Scientist: The binder covers a mostly helical surface, rich in methionine and phenylalanine, on a non-heme chloroperoxidase from Gammaproteobacteria.

The target is: MFHGWFGYAPAGSQHPRLEVISRQPRRDRRSPPLLFVHGAYAGAWCWDEHFLDYFAALGYETHAVSLRGHGRSEGSESLHFHGVTDYVEDVANAVAGLKRTPILIGHSMGGFVVQKYLEKHPALAAVLMATVPPTGLGASVVRMMTGDPMLFTQMSLMHALGPDAVDARSAGRAVFSDNLDEHLLAAYSRRMQAESQRALMEMTFGNTPQPMGMRQLPMLVVGAEDDALFSTADMEATATAFGAELQMVPDMAHAMMLERDWERAAAPIAEWLATRADSVHG

The starting minibinder is: RRRRRRSRRSRREERAMVKAALELLLQFAKFMLREIENGGVDDDELEELVKKAIAAVEAVLKGFD

Predicted starting complex, target first:
């Protein structure tokens, strides 16, 4: 039952056309611009719910990219063959479309993509939200398999068959706090889509980012204390690996930007950016 | 009444679910490998990655027998 495996486009194709959702600042411009990178199963839409407008109201030019095969970006017909390096190229192309070098903000898989991006490409600073750690997905998979068999089963079904194969309520409870309105849970679940099998395998079994060899830049790790996928210890280890500042948000689940209380994730980022915006200019 | 979530029977049911999920993941990885081989996809890095995934899942499944 593996739909869409035909029509694989080989390497050397022209760069896919990517969806980028943008907001102009709604007060005196703060520099630099922000580029948001979504996680697995999502698209730029997840940033457009709250975050793009929130940071635009604070004076940032904001952008959210949909990686190839996601949202309205090209590449859906060969989705399962896109690798992390393809997603890094998509981020690089989105950055090249900006007039100024941005601060990158990645969530979950998007955080891992940002980590890989930084191996070879510049950024002024980076924020990693509930990120896949530099060590990859393996430890999280083992923890689920041994300690939360129902979650492991739901994630495995989503991995193999896509989000339509899982009960939206059960899957939603893994990534959202219990306080999310049921109609929002249903709406966000309908916006979810399949994720690349290659990318998921690469994050689990492939070559991981090497933080010790990367150039130093200001970095913030923001974690969710109630995240079922990545523990506080995972976020602490990630922050240590990159020499990054760490902010843990209590009473917050994995899908931080879509939570009822999403502002509690946005506020520490905004405070950190304000300090870094002055420093980066200077 | 169902206070003990980790009774012997509950553990057996959980193991069965995990095993079935692993078998599904293995079927998918093997399908992907066949598509690479039959579809003319010339990507040695991807083929090696998929073989590594298959080996890992098979090793874990061996512990269920």
């Amino acid at each position: 039952m593996f739909h869409g495996w035909f029509g694989y486009a080989p390497a050397g194709s022209q760069h896919p056309r990517l969806e980028v959702i943008s907001r102009q600042p709604r007060r005196d411009r703060r520099s630099p611009p922000l580029l948001f990178v979504h996680g697995a199963y999502a698209g730029a839409w997840c940033w457009d719910e709250h975050f793009l407008d929130y940071f635009a109201a604070l004076g940032y030019e904001t952008h959210a990219v949909s990686l190839r095969g996601h949202g309205r970006s090209e590449g859906s017909e060969s989705l399962h063959f896109h690798g992390v390096t393809d997603y890094v190229e998509d981020v690089a192309n989105a950055v090249a479309g900006l007039k100024r070098t941005p601060i990158l903000i990645g969530h979950s898989m998007g955080g891992f993509v940002v980590q890989k991006y930084l191996e070879k490409h510049p950024a002024l600073a980076a924020v990693l939200m509930a990120t896949v750690p530099p060590t990859g997905l393996g430890a999280s998979v083992v923890r689920m398999m041994t300690g939360d068999p129902m979650l492991f089963t739901q994630m495995s079904l989503m991995h193999a068959l896509g989000p339509d194969a899982v009960d939206a309520r059960s899957a939603g409870r893994a990534v959202f706090s219990d306080n999310l309105d049921e109609h929002l849970l249903a709406a966000y679940s309908r916006r979810m889509q399949a994720e690349s099998q290659r990318a998921l395998m690469e994050m689990t079994f492939g070559n991981t980012p090497q933080p010790m060899g990367m150039r130093q830049l200001p970095m913030l790790v923001v974690g969710a204390e109630d995240d079922a996928l990545f523990s506080t210890a995972d976020m602490e280890a990630t922050a240590t690996a990159f020499g990054a500042e760490l902010q843990m948000v209590p009473d917050m689940a994995h899908a931080m930007m879509l939570e009822r209380d999403w502002e509690r994730a946005a506020a520490p980022i905004a405070e950190w950016l304000a300090t870094r915006a002055d420093s980066v200019h200077g | 009444r169902r206070r003990r979530r980790r009774s012997r029977r509950s553990r057996r049911e959980e193991r069965a679910m995990v095993k079935a999920a692993l078998e599904l993941l293995l079927q998918f990885a093997k399908f992907m490998l066949r598509e690479i081989e039959n579809g003319g996809v010339d990507d040695d890095e991807l083929e090696e990655l998929v073989k590594k995934a298959i080996a890992a899942v098979e090793a874990v499944l061996k512990g269920f027998d």

How do they meet?

Colleague: The binder's first helix runs from target Pro149 past Phe152 and Ala160 to Phe81, while its second covers target Arg198, Met201 and Phe205. All structures here are predicted, and every verdict on binding is computed from them, not measured.

Scientist: Binder Leu46, in the second helix, rests against target Phe81 and Arg198. What does p.Leu46Phe do?

Colleague: The modelled interaction gets stronger, and this becomes the best design so far. The ring keeps both partners, probably offering them a broader face, and binder Glu45 gains a salt bridge to Arg198.

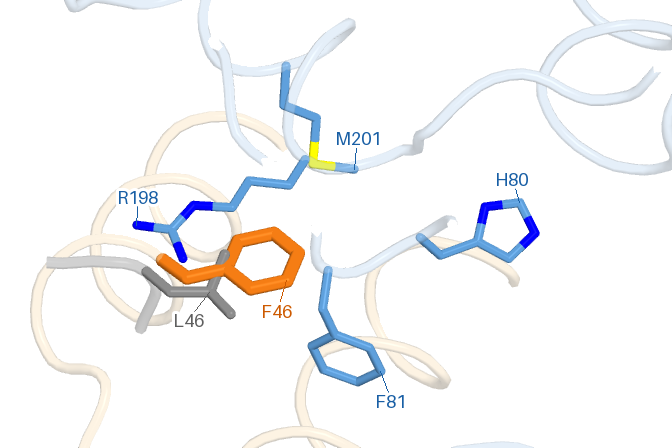
The p.Leu46Phe edit near His80, Phe81, Arg198 and Met201, with the old side chain gray, the new one orange and target residues blue. Each close-up shows one of several predicted models, with close polar atoms joined by dashes; a bond that most other predictions lack is treated as absent in the text.

Scientist: Ala21 touches target Phe152 and Thr153, while Phe64 has no lasting contact. And p.Ala21Ser/p.Phe64Tyr?

Colleague: Predicted binding is about level, so neither edit stays. Ser21 keeps Phe152 and hydrogen-bonds to Thr153; Tyr64 only grazes target Met145.

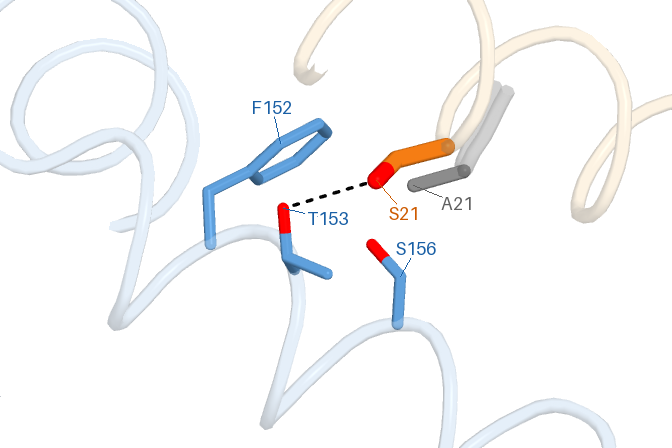
The p.Ala21Ser edit beside target Phe152, Thr153 and Ser156.

Scientist: What about p.Val18Gln, where the first helix meets target Met145, Pro149 and Phe152?

Colleague: It is expected to hurt. Gln18 touches Phe152 and Thr153, leaving the other two, and the binder shifts. A longer, polar side chain seems ill suited to that nonpolar patch.

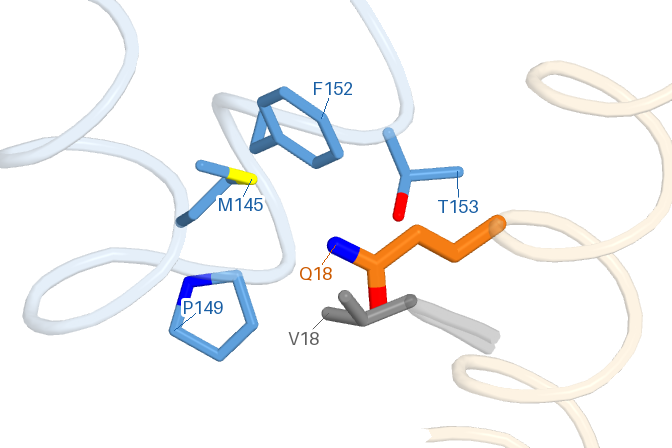
The p.Val18Gln edit among target Met145, Pro149, Phe152 and Thr153.

Scientist: In the second helix, Leu49 contacts target Met201, Glu202 and Phe205, and Val50 contacts Met201. How does p.Leu49Met/p.Val50Ser fare?

Colleague: This mutant is expected to be a much weaker binder. Met49 keeps all three partners, but Ser50 hardly reaches Met201, and the Glu45 salt bridge goes. Thinner nonpolar cover over Met201 may matter, though either edit could be responsible.

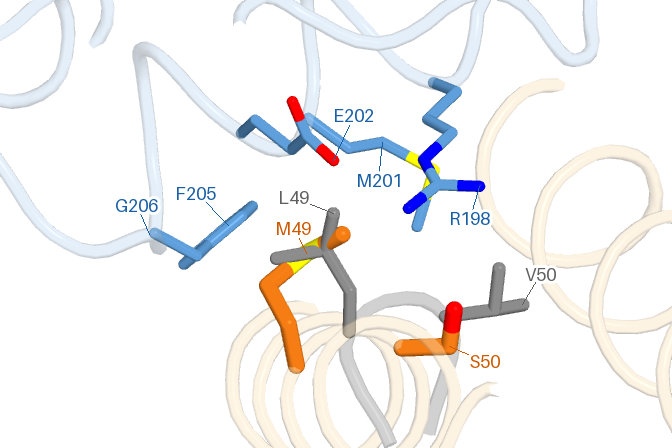
The p.Leu49Met/p.Val50Ser edits near target Arg198, Met201, Glu202, Phe205 and Gly206.

Scientist: Met32, in the first helix, lies against target Gln197 and Met201. Does p.Met32Leu matter?

Colleague: The prediction hardly moves. Leu32 retains only Gln197, suggesting that the Met201 contact is dispensable from here.

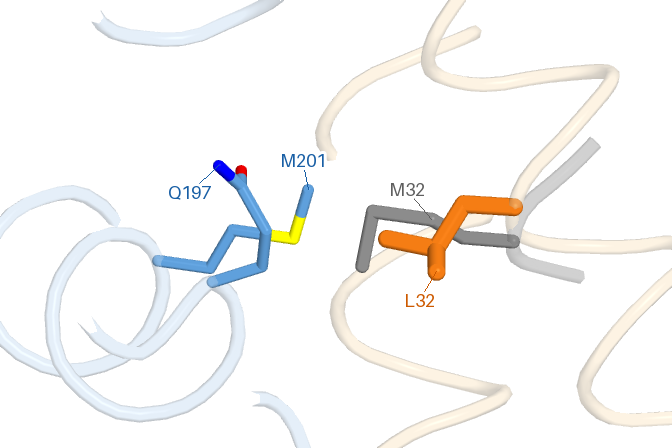
The p.Met32Leu edit with target Gln197 and Met201.

Scientist: Take p.Glu35Asp/p.Leu49Arg. Glu35 brushes target Phe6, and Leu49 sits on Met201, Glu202 and Phe205.

Colleague: The pair is predicted to weaken binding greatly, and no reliable arrangement of the complex emerges. I suspect the charge placed between nonpolar side chains, despite nearby Glu202, but the edits aren't separated.

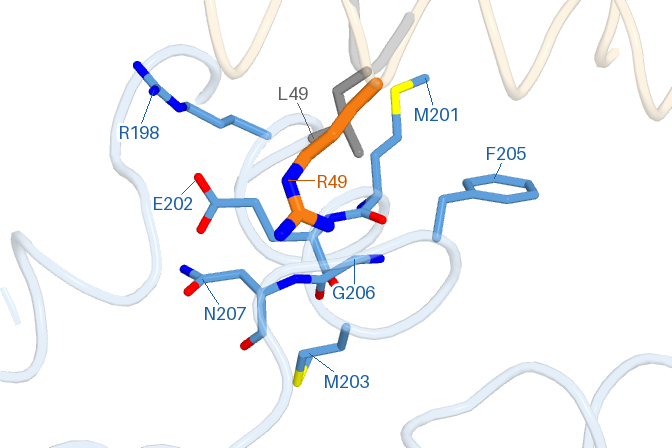
The p.Leu49Arg edit, laid onto the earlier pose, near target Arg198, Met201, Glu202 and Phe205.

Scientist: Gly40, in a binder loop, skims target Tyr8, and Ala53, in the second helix, touches Phe205. What comes of p.Gly40Leu/p.Ala53Tyr?

Colleague: Expected binding stays much the same. Binder Leu40 and Val41 reach target Phe81, and Tyr53 adds Met201, yet the extra contacts bring no net gain.

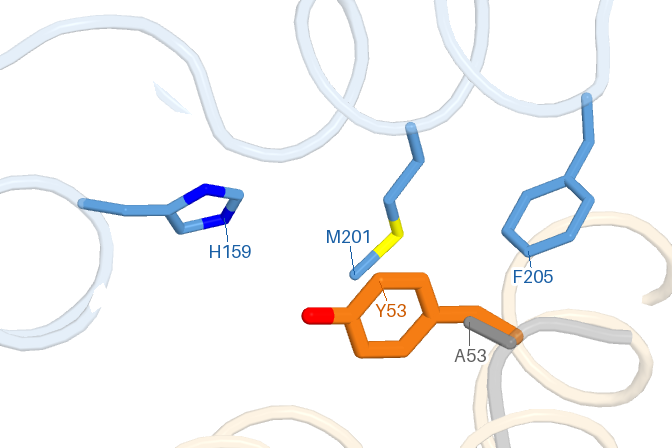
The p.Ala53Tyr edit near target His159, Met201 and Phe205.

Scientist: Leu22, in the first helix, leans on target Met145 and Phe152. What happens with p.Leu22Tyr?

Colleague: The modelled interaction gets far weaker, with no dependable placement of the binder. The rigid ring and its hydroxyl may not fit where leucine does.

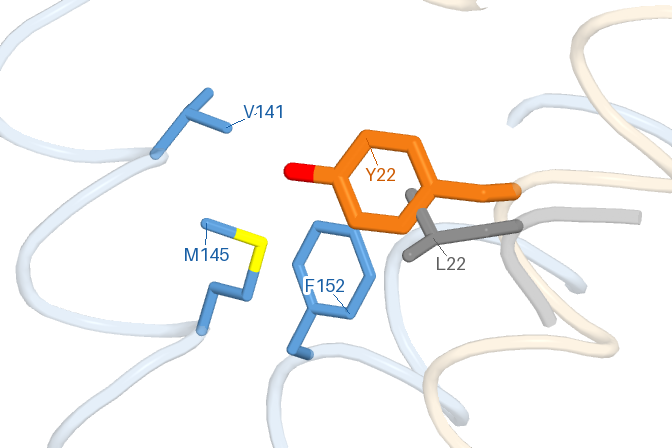
The p.Leu22Tyr edit beside target Val141, Met145 and Phe152.

Scientist: And p.Leu49Ala alone, at the position facing target Met201, Glu202 and Phe205?

Colleague: It is expected to hurt badly, and the binder finds no convincing position. This edit isolates Leu49, whose nonpolar bulk probably fills a space that a methyl group cannot.

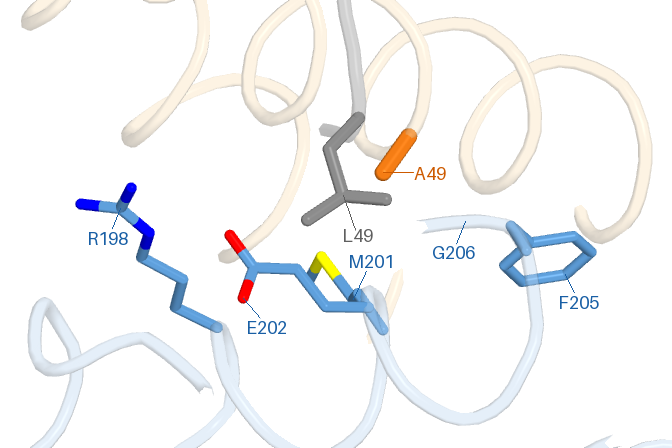
The p.Leu49Ala edit near target Arg198, Met201, Glu202, Phe205 and Gly206.

Scientist: Phe31 touches target Phe2 and Trp5 in the starting design, but nothing consistently in the best design so far. How about p.Phe31Leu?

Colleague: Predicted binding is essentially unchanged. Leu31 also lacks a stable partner, so the ring appears unnecessary.

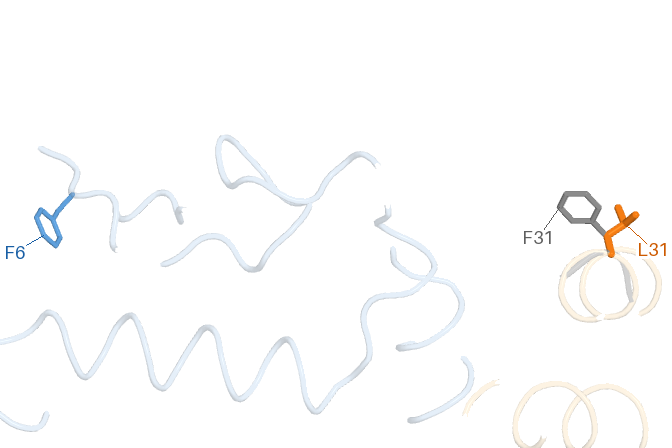
The p.Phe31Leu edit near target Phe6.

Scientist: Phe28, in the first helix, contacts target Ala160 and Gln197; Val60, in the second, contacts Met145. What does p.Phe28Thr/p.Val60Ala give?

Colleague: A mutant expected to be a stronger binder, which becomes the best design so far and retains Phe46. Thr28 keeps only Ala160, Ala60 scarcely meets Met145, and binder Met32 trades Met201 for Phe81. Smaller side chains may let the helices settle better, but the contacts don't establish that, and neither edit can take the credit alone.

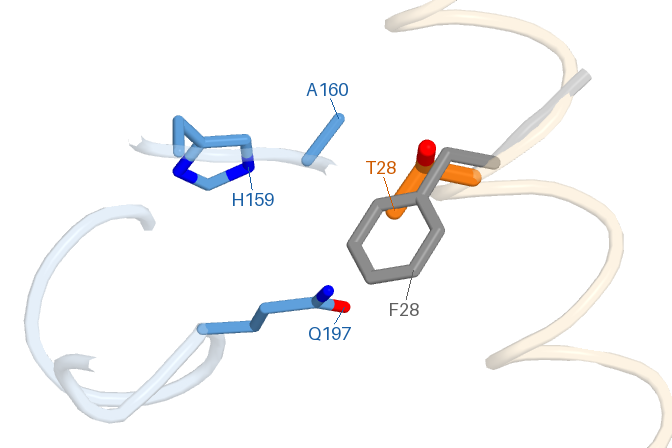
The p.Phe28Thr edit beside target His159, Ala160 and Gln197.

Scientist: Ala53 now touches target Met201 and Phe205. What about p.Ala53Leu?

Colleague: That is predicted to weaken binding. Leu53 keeps both partners, but binder Lys52 loses its hydrogen bond to the Phe205 backbone. Size alone is a poor explanation, since tyrosine is tolerated in the earlier double mutant; leucine's branched shape or the changed surroundings may matter.

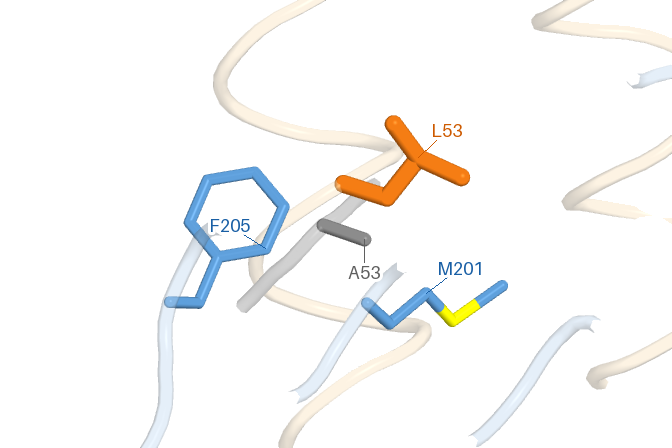
The p.Ala53Leu edit against target Met201 and Phe205.

Scientist: Ser7, in a binder loop, has no regular partner, while Met32 now meets target His80, Phe81 and Gln197. And p.Ser7Asn/p.Met32Tyr?

Colleague: The modelled interaction holds about steady. Tyr32 takes over the same partners, and Asn7 finds none.

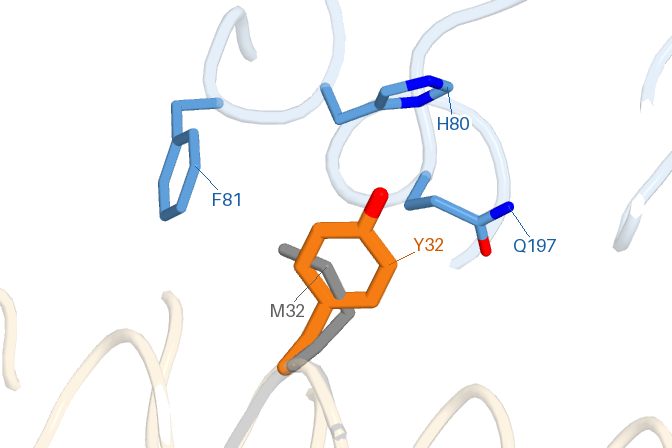
The p.Met32Tyr edit with target His80, Phe81 and Gln197.

Scientist: What of p.Ala21Ser by itself, now that Ala21 touches only target Phe152?

Colleague: It is expected neither to help nor to hurt. Ser21 keeps Phe152, this time without the Thr153 hydrogen bond. Either small residue seems to fit.

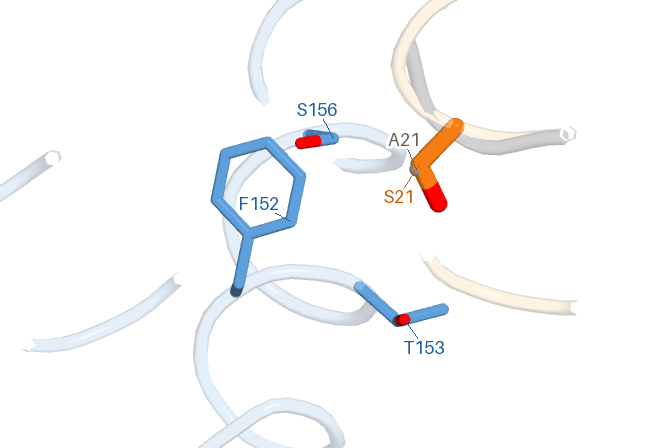
The p.Ala21Ser edit near target Phe152, Thr153 and Ser156.

Scientist: Consider p.Arg6Ile/p.Ser7Asn, in the binder's N-terminal loop, where neither residue holds on to the target.

Colleague: Computed binding is much as before. The replacements make no lasting contact either, so this stretch probably contributes little.

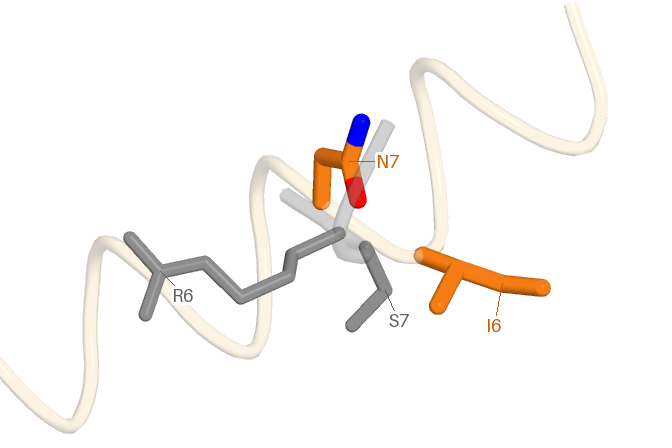
The p.Arg6Ile/p.Ser7Asn edits, with the old binder laid onto the new pose and no target residue near enough to draw.

Scientist: And p.Met32Tyr alone, facing target His80, Phe81 and Gln197?

Colleague: No appreciable change is predicted. Tyr32 keeps those contacts, although the Lys52 hydrogen bond disappears, so losing that bond need not be costly in itself.

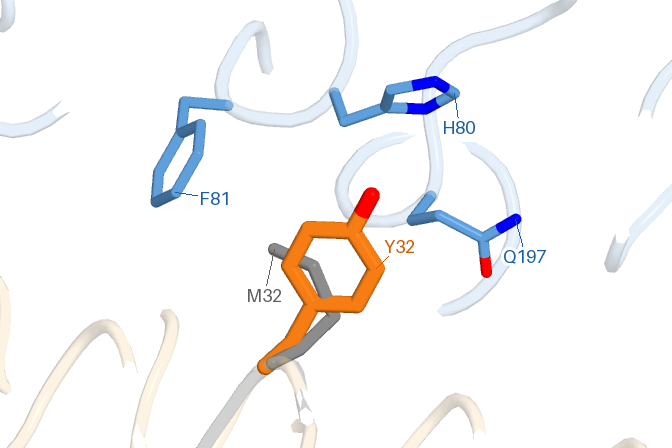
The p.Met32Tyr edit alongside target His80, Phe81 and Gln197.

Scientist: Which design comes out best overall?

Colleague: The one carrying p.Phe28Thr/p.Leu46Phe/p.Val60Ala. It is expected to be a far stronger binder than the start, and its interface is predicted with confidence.

Its sequence is: RRRRRRSRRSRREERAMVKAALELLLQTAKFMLREIENGGVDDDEFEELVKKAIAAVEAALKGFD

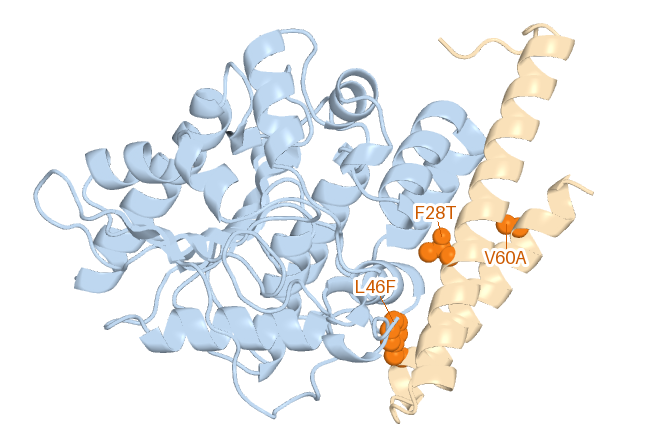
The final complex, with the target pale blue, the binder pale orange and side chains differing from the start as orange spheres.

Scientist: So what does this target want from a binder?

Colleague: The predictions favor nonpolar side chains of the right shape on two patches. On the first helix, binder Val18 and Leu22 cover target Met145, Pro149 and Phe152. On the second, Leu49 lies against Met201 and Phe205, and an aromatic Phe46 meets Phe81 and Arg198, which also forms a salt bridge with binder Asp43.

They also favor the smaller Thr28 and Ala60 as a pair, a small residue at binder position 21, and alanine over leucine at 53. Positions 6, 7, 31 and 32 accept the replacements tried. Avoid glutamine at 18, tyrosine at 22 and alanine at 49, and be wary of arginine or methionine at 49 and serine at 50, which are seen only in paired edits.